User: A tryptophan sits on a helix of my target, an acyl-CoA thioesterase from Acidobacteriota, near the edge of a β-sheet. I have a 68-residue minibinder for this site.

Target: MGIVHHANYIVWFEIGRTDLCRETGFPYREIENRGLILVVTEVNCRYRAPYHYDDDVLIRTFVTEAASRAMTFGYELRDGSGERVHATGYSKHVWVDRESRRPTTADAEVMKAFEPFLP

Starting binder: QNINIYVRIVRIPGDGDREPYYIILVSSKQGEIILLLAPPVPADDPEEVKREAEKLKERFKKLLEKLQ

A model of the two together, with the target as the first chain:
Amino acid sequence: MGIVHHANYIVWFEIGRTDLCRETGFPYREIENRGLILVVTEVNCRYRAPYHYDDDVLIRTFVTEAASRAMTFGYELRDGSGERVHATGYSKHVWVDRESRRPTTADAEVMKAFEPFLP
Amino acid sequence: QNINIYVRIVRIPGDGDREPYYIILVSSKQGEIILLLAPPVPADDPEEVKREAEKLKERFKKLLEKLQ
């Protein structure tokens, strides 16, 4: 078939988000060490053009909301040249206490680490 | 500003095949993370993975310069 299944776009969003967290100094492992996890509550993907399996994928990831109780990440998927947008989207997350698995708040250090990635 | 480029070689869960390696090039700049994800490379040839990574890194660097 040669065309990438649309569910892979969500996996690509996750890859971008994972590396963004890594770049903040709080990779998911460190977030968990602080007793926190980010739990996805909503994912949106607007498909504009297909990818083929031999295509490079350019993934742009940024933060659109960083709050003590919630995070929103934004995404843009482009072709390997960066010229054509293939998809846009966002994901919404809540901070959850790792042990109790109940909603909680992230501390100020974690929230501040994401500030450079806000528009 | 400064453009940091680093290379990660990973397997992506949920692809149905854990044999292939993906080459991911990552750059951080103000306001976003930019990744270039290449098609998977066969797992059994580390020399090919290195060669593909170097080719992709050069292409990514040129792409980042254009995006500025």

How is it modelled to dock?

Advisor: All structures and outcomes here are computed predictions, untested by experiment. The binder's third strand pairs with the target's sheet at Val57, Ile59 and Thr61, while its side chains reach that tryptophan, Trp12, and nearby Ile15 and Asp19. Each variant changes the binder and is compared with the current lead, initially your starting sequence.

User: Are Tyr6 to Gln, Val26 to Tyr and Glu32 to Leu together likely to hurt the interaction?

Advisor: Yes, they likely hurt it. Gln6 keeps a hydrogen bond to the target's Glu23 but loses the one to Asp19. Leu32 cannot form the salt bridge to the target's Arg60, and Tyr26 finds no lasting partner. The lost polar contacts may explain the decline.

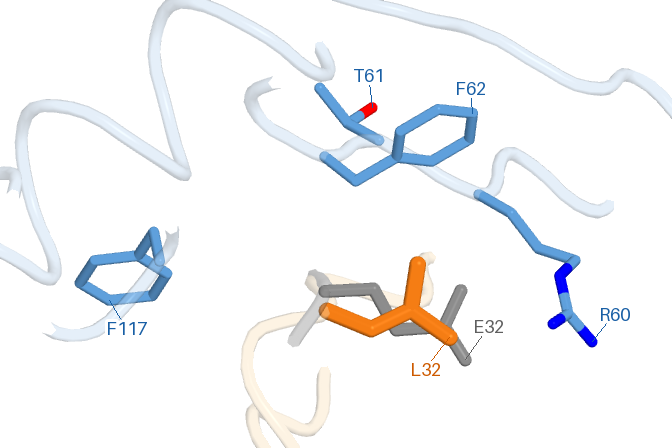
Glu32 to Leu near Arg60 and Phe117, with the old side chain gray, the new one orange and target residues blue. Here and below, any dashes link polar atoms that lie close in one sampled model; some don't hold up in repeat predictions, and the text doesn't count them.

User: What is your best estimate for Arg8 to His with Gly31 to Trp?

Advisor: Binding weakens greatly, by this estimate, and no reliable pose emerges. Histidine is a short, mostly neutral replacement for an arginine paired with the target's Asp19. Tryptophan adds bulk where glycine's backbone bonded to the target's Pro116. Either could be responsible.

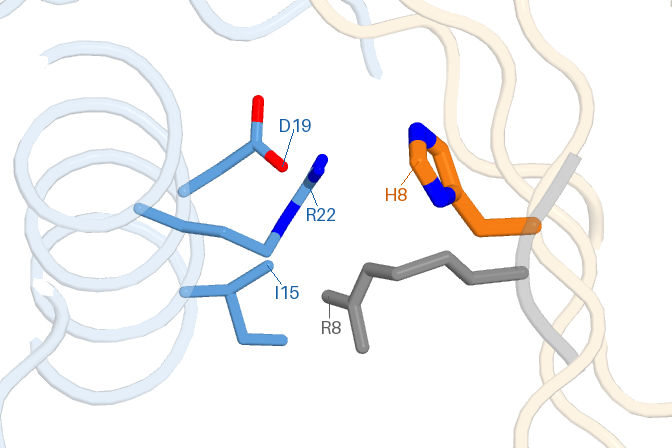
Arg8 to His beside the target's Ile15, Asp19 and Arg22.

User: Assess whether Ile12 to Glu, Leu35 to Met and Leu37 to Phe damage binding.

Advisor: They do; predicted binding suffers. Glu12 gives up packing on the target's Ile15, Met35 loses Gly16, and Phe37 no longer rests on Trp12. The backbone bonds at 35 and 37 survive, suggesting that the cost lies in nonpolar packing.

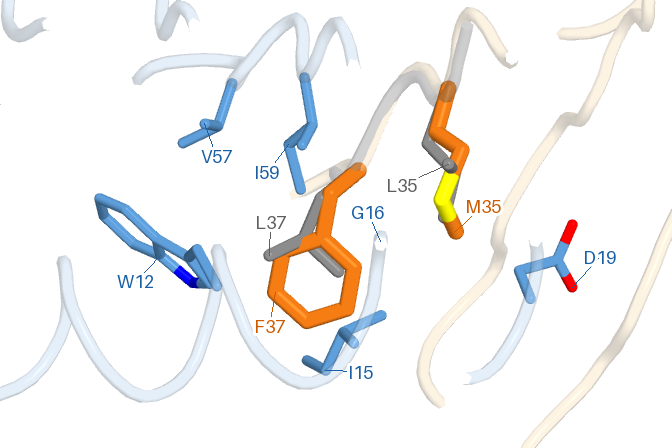
Leu35 to Met and Leu37 to Phe near the target's Trp12, Ile15 and Gly16.

User: Say what Lys29 to Asp, Leu35 to Pro and Leu36 to Ser do to the interaction.

Advisor: They loosen it severely in the prediction, leaving the placement uncertain. Proline lacks the amide hydrogen for strand pairing, which probably matters where Leu35 bonded to the target's Ile59. Serine also removes a leucine that covered the target's Leu58, while Lys29 had only grazed Phe117.

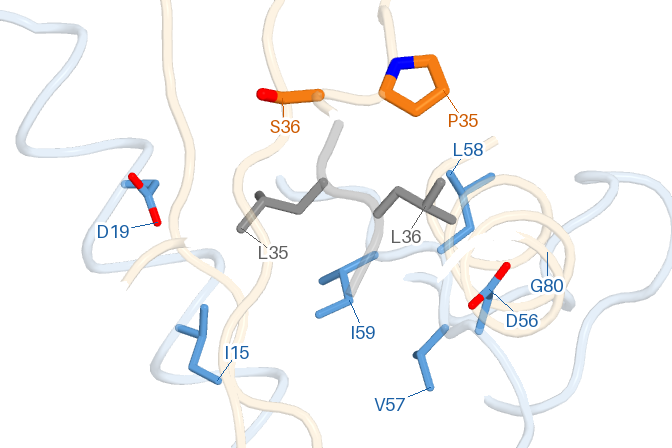
Leu35 to Pro and Leu36 to Ser, laid onto the earlier pose by the target's Leu58 and Ile59.

User: If we introduced Gly31 to Val and Leu67 to Met, should we expect improvement?

Advisor: No, expect a steep decline. The binder shifts, position 31 loses its backbone bond to the target's Pro116, and Met67 makes no stable contact. Both variants replacing Gly31 fare badly, so this loop may need glycine's flexibility, though neither isolates it.

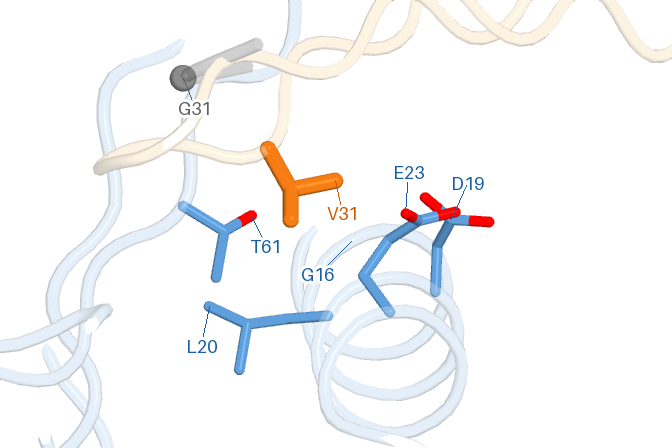
Gly31 to Val, with the old binder laid onto the new pose near the target's Leu20, Glu23 and Thr61.

User: Is Ile33 to Val likely to hurt?

Advisor: No, it is predicted to help, and this variant becomes the current lead. Valine is one carbon smaller and still suits a strand. It keeps the packing on the target's Leu20, Glu23 and Phe117 and the backbone bond to Thr61, so the contacts don't explain the gain.

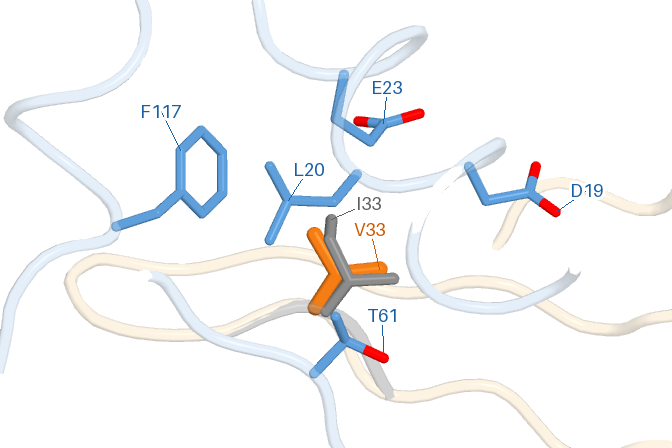
Ile33 to Val among the target's Leu20, Glu23, Thr61 and Phe117.

User: Do Pro39 to Lys and Pro40 to Leu strengthen, weaken or preserve binding?

Advisor: They strengthen it, by this estimate, and both carry forward. Pro39 lay against the target's acidic loop, Asp54 to Asp56; lysine now forms a salt bridge and a hydrogen bond with Asp54. Pro40 had no steady partner, whereas leucine packs on the target's Val4, Trp12 and Tyr53. Both new side chains appear to match their surroundings.

The pose also shifts, moving the strand pairing by one residue. Binder Leu36 now bonds to the target's Ile59, and binder Leu37 covers Leu58. Binder Tyr21 gains the target's Asn8, while Gly31 releases Pro116.

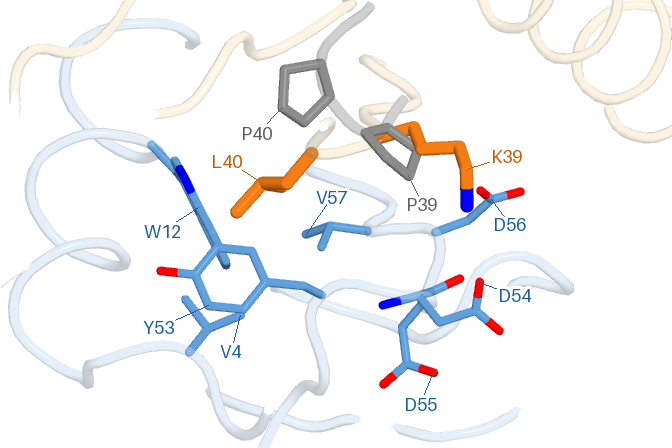
Pro39 to Lys and Pro40 to Leu near the target's Val4, Trp12, Tyr53 and Asp54.

User: Assess whether Leu36 to Ala with Leu37 to Arg damages binding.

Advisor: It does; predicted binding suffers badly, with no dependable pose. Alanine trims the side chain that lay on the target's Ile59, and arginine puts a charge where leucine covered Leu58. This variant alone cannot separate the two effects.

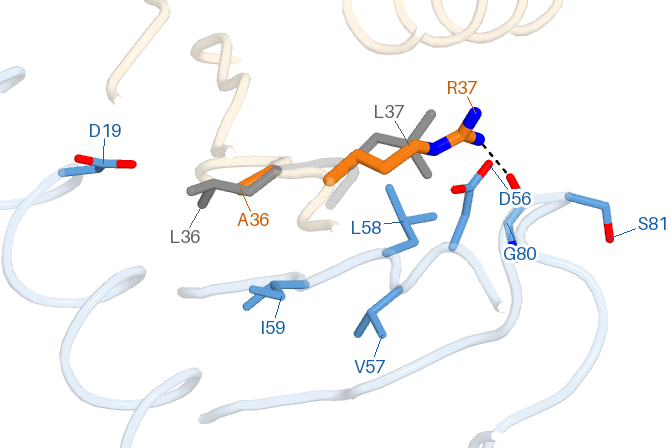
Leu36 to Ala and Leu37 to Arg by the target's Asp56, Leu58 and Ile59.

User: What do Glu32 to Phe and Leu36 to Ala do to the interaction?

Advisor: They tighten it in the prediction, giving a new lead. Glu32 touched the target's Phe117 and Pro119, and phenylalanine adds Phe62 and Leu118 on this nonpolar patch. Ala36 loses its packing on the target's Ile59 but keeps the backbone bond. Alanine is therefore tolerated here, which casts suspicion on Arg37 in the previous variant.

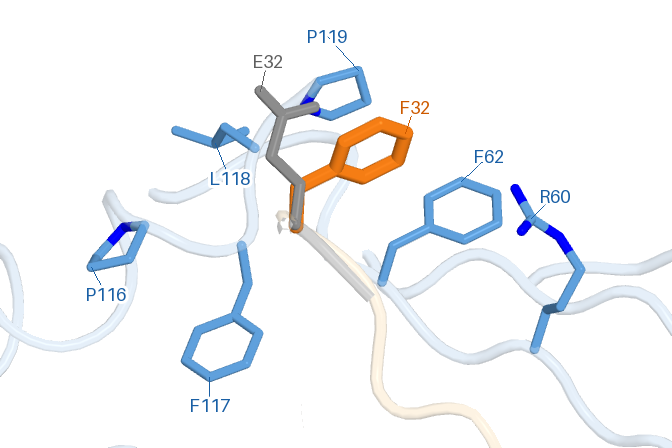
Glu32 to Phe beside the target's Phe62, Phe117, Leu118 and Pro119.

User: With Phe32 to Lys and Leu40 to Glu, should we expect improvement?

Advisor: No, expect no meaningful change, so the lead stays. Lys32 still lies along the target's Phe117 and Leu118, and bonds to the latter's backbone. Glu40 trades leucine's packing for a hydrogen bond to the target's Asn8, which binder Tyr21 stops bonding. New polar contacts may offset the lost nonpolar ones.

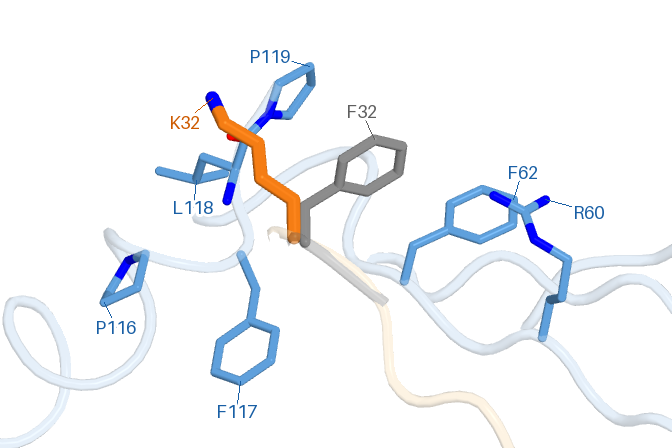
Phe32 to Lys near the target's Phe117 and Leu118.

User: Is Ala36 to Tyr with Leu40 to Arg likely to hurt?

Advisor: Yes, it likely hurts a great deal. The binder moves, and Tyr36 meets the target's Asp54 instead of pairing with Ile59. Arg40 retains none of leucine's contacts around the target's Trp12. The ring may be too large for the strand's position, though the arginine could also be responsible.

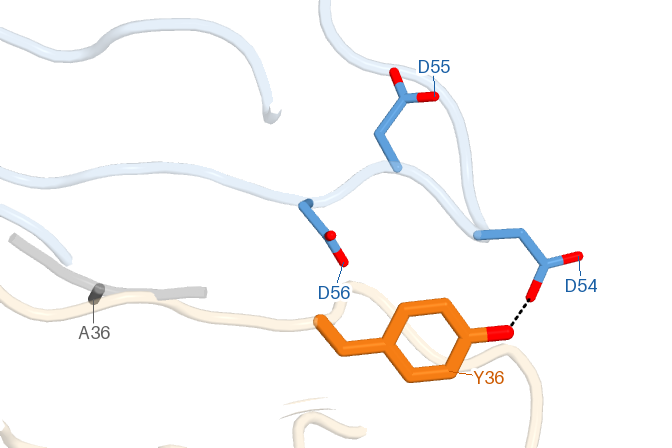
Ala36 to Tyr, with the old binder laid onto the new pose by the target's Asp54 to Asp56.

User: What is your estimate for Ala36 to Ser with Leu40 to Pro?

Advisor: Binding weakens sharply, by this estimate, and the binder docks differently. Ser36 loses the bond to the target's Ile59 and only brushes Asp55 and Asp56, while Pro40 loses all of leucine's packing. Serine is small, so crowding at 36 is an unlikely cause; proline may disturb the strand's end.

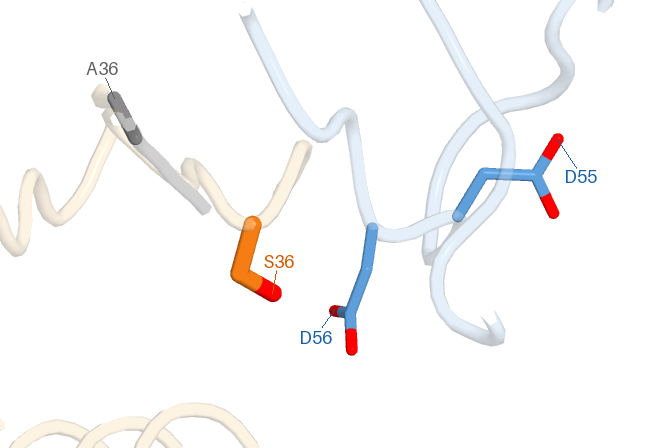
Ala36 to Ser, with the old binder laid onto the new pose by the target's Asp55 and Asp56.

User: Assess whether Ile12 to Tyr with Lys39 to Arg damages binding.

Advisor: It doesn't; predicted binding is stable, and the lead is unchanged. Tyr12 reaches the target's Val11 from a previously idle position. Arg39 keeps the bond to the backbone of the target's Asp54 and moves its salt bridge to Asp56. Either positive side chain seems to suit this loop.

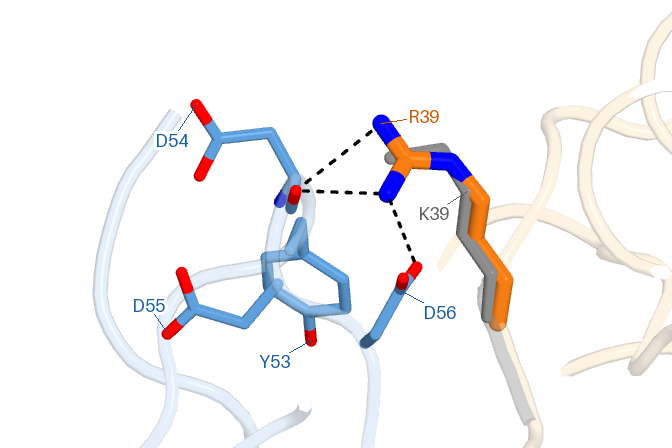
Lys39 to Arg beside the target's Asp54 and Asp56.

User: Say what Leu37 to Arg does on its own.

Advisor: It greatly loosens the predicted interaction. Arginine gains a salt bridge to the target's Asp56 and a hydrogen bond to Gly80, but abandons Leu58, and binder Leu63 loses the target's Ser81. Nonpolar cover over Leu58 appears to be worth more than those polar gains.

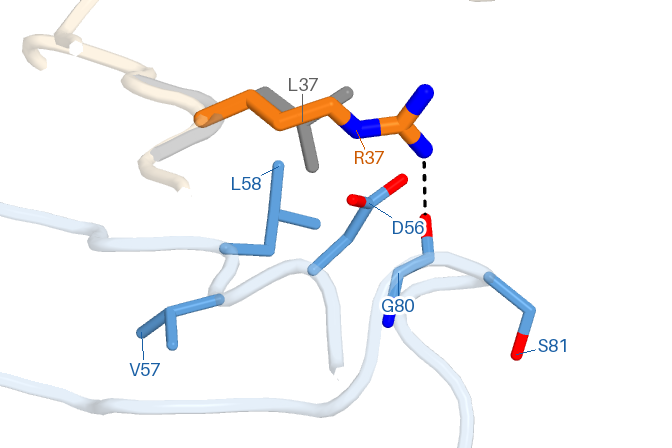
Leu37 to Arg among the target's Asp56, Leu58, Gly80 and Ser81.

User: If we introduced Ile5 to Leu, Val10 to Ala and Phe32 to Ala, should the binder improve?

Advisor: Yes, improvement is expected, and all three enter the lead. Positions 5 and 10 have no steady target contact before or after, and Ala32 keeps only the target's Phe117. Elsewhere, binder Arg8 gains packing on Ile15, and binder Tyr21 packs on Asn8 and bonds to Trp12. The binder may settle better against the helix, but no single substitution can be credited.

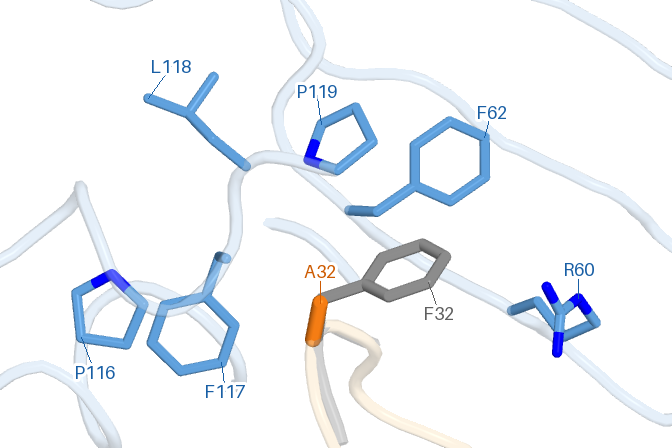
Phe32 to Ala near the target's Phe62, Phe117 and Pro119.

User: Are Tyr6 to Phe and Lys29 to Ile likely to hurt?

Advisor: No, the predicted interaction stays about the same, and neither is kept. Phe6 loses tyrosine's packing on the target's Arg22, while Ile29 keeps Phe117 and adds Glu23. The changes may cancel out.

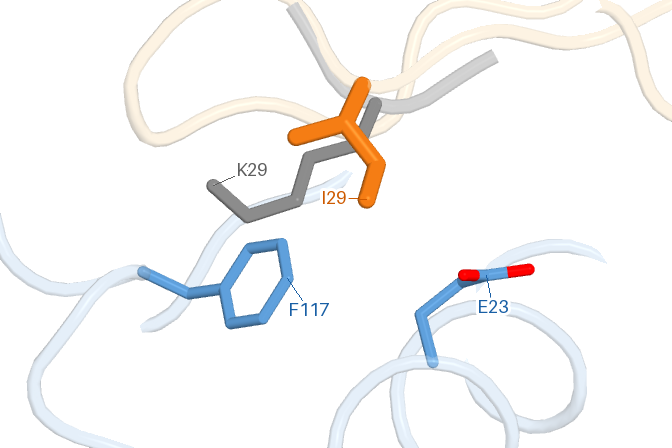
Lys29 to Ile beside the target's Glu23 and Phe117.

User: Does Pro42 to Glu strengthen, weaken or preserve binding?

Advisor: It weakens it, by this estimate. Proline packed on the target's Met1, whereas glutamate only skims Tyr53. Binder Arg8 also loses Ile15, and binder Tyr21 loses its Asn8 packing and Trp12 bond. The rigid ring may help hold this end in place.

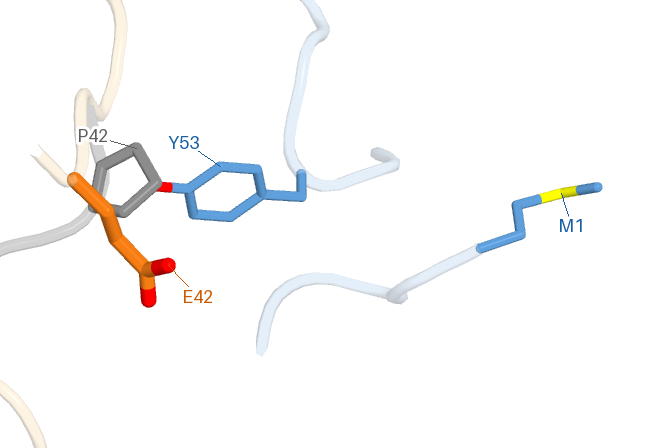
Pro42 to Glu near the target's Met1 and Tyr53.

User: Assess whether Tyr6 to His with Glu19 to Asp damages binding.

Advisor: It does; predicted binding suffers. His6 still packs on the target's Arg22, but the shorter Asp19 on the binder no longer reaches the target's Met1. Binder Arg8 and Tyr21 lose the same contacts as in the previous variant, hinting that contact with Met1 helps seat the binder.

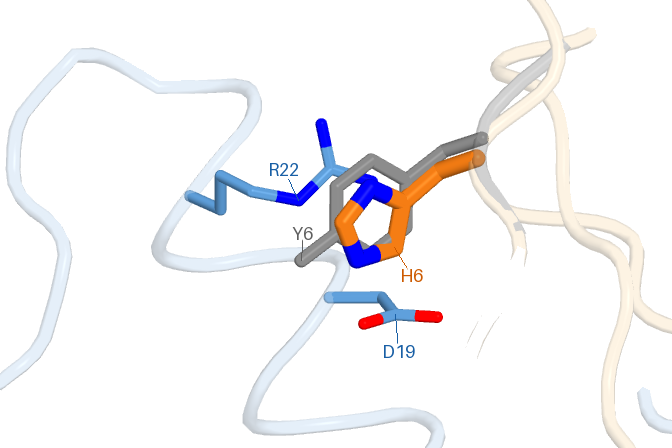
Tyr6 to His beside the target's Asp19 and Arg22.

User: Which design comes out best, and what does this target want?

Advisor: The best is the lead that gained Leu5, Ala10 and Ala32, while retaining Val33, Ala36, Lys39 and Leu40. It is predicted to bind far better than the start, with a confidently modelled interface.

Final binder: QNINLYVRIARIPGDGDREPYYIILVSSKQGAVILALAKLVPADDPEEVKREAEKLKERFKKLLEKLQ

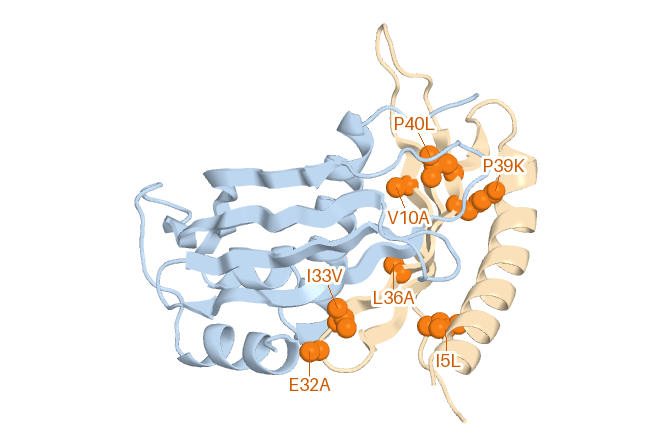
The final complex, with the target pale blue, the binder pale orange and side chains that differ from the start as orange spheres.

The predictions favor an edge strand whose backbone at binder Ile34, Ala36 and Ala38 pairs with the target's Thr61, Ile59 and Val57. They favor a nonpolar side chain at 37 over the target's Leu58, lysine or arginine at 39 by its acidic loop, and proline at 42 against its Met1. Leucine at 40 fits beside the target's Trp12, although glutamate is tolerated alongside Lys32. Against the target's helix, the favored design uses Arg8 to pair with Asp19, Tyr21 to bond with Asn8 and Trp12, and Ile23 and Leu25 to cover Ile15. Position 32 is permissive and needs no bulk.

The clearest substitutions to avoid are arginine at 37 and glutamate at 42. With less certainty, since they come with other changes, the predictions also disfavor proline at 35 or 40, tyrosine or serine at 36, and replacing Gly31.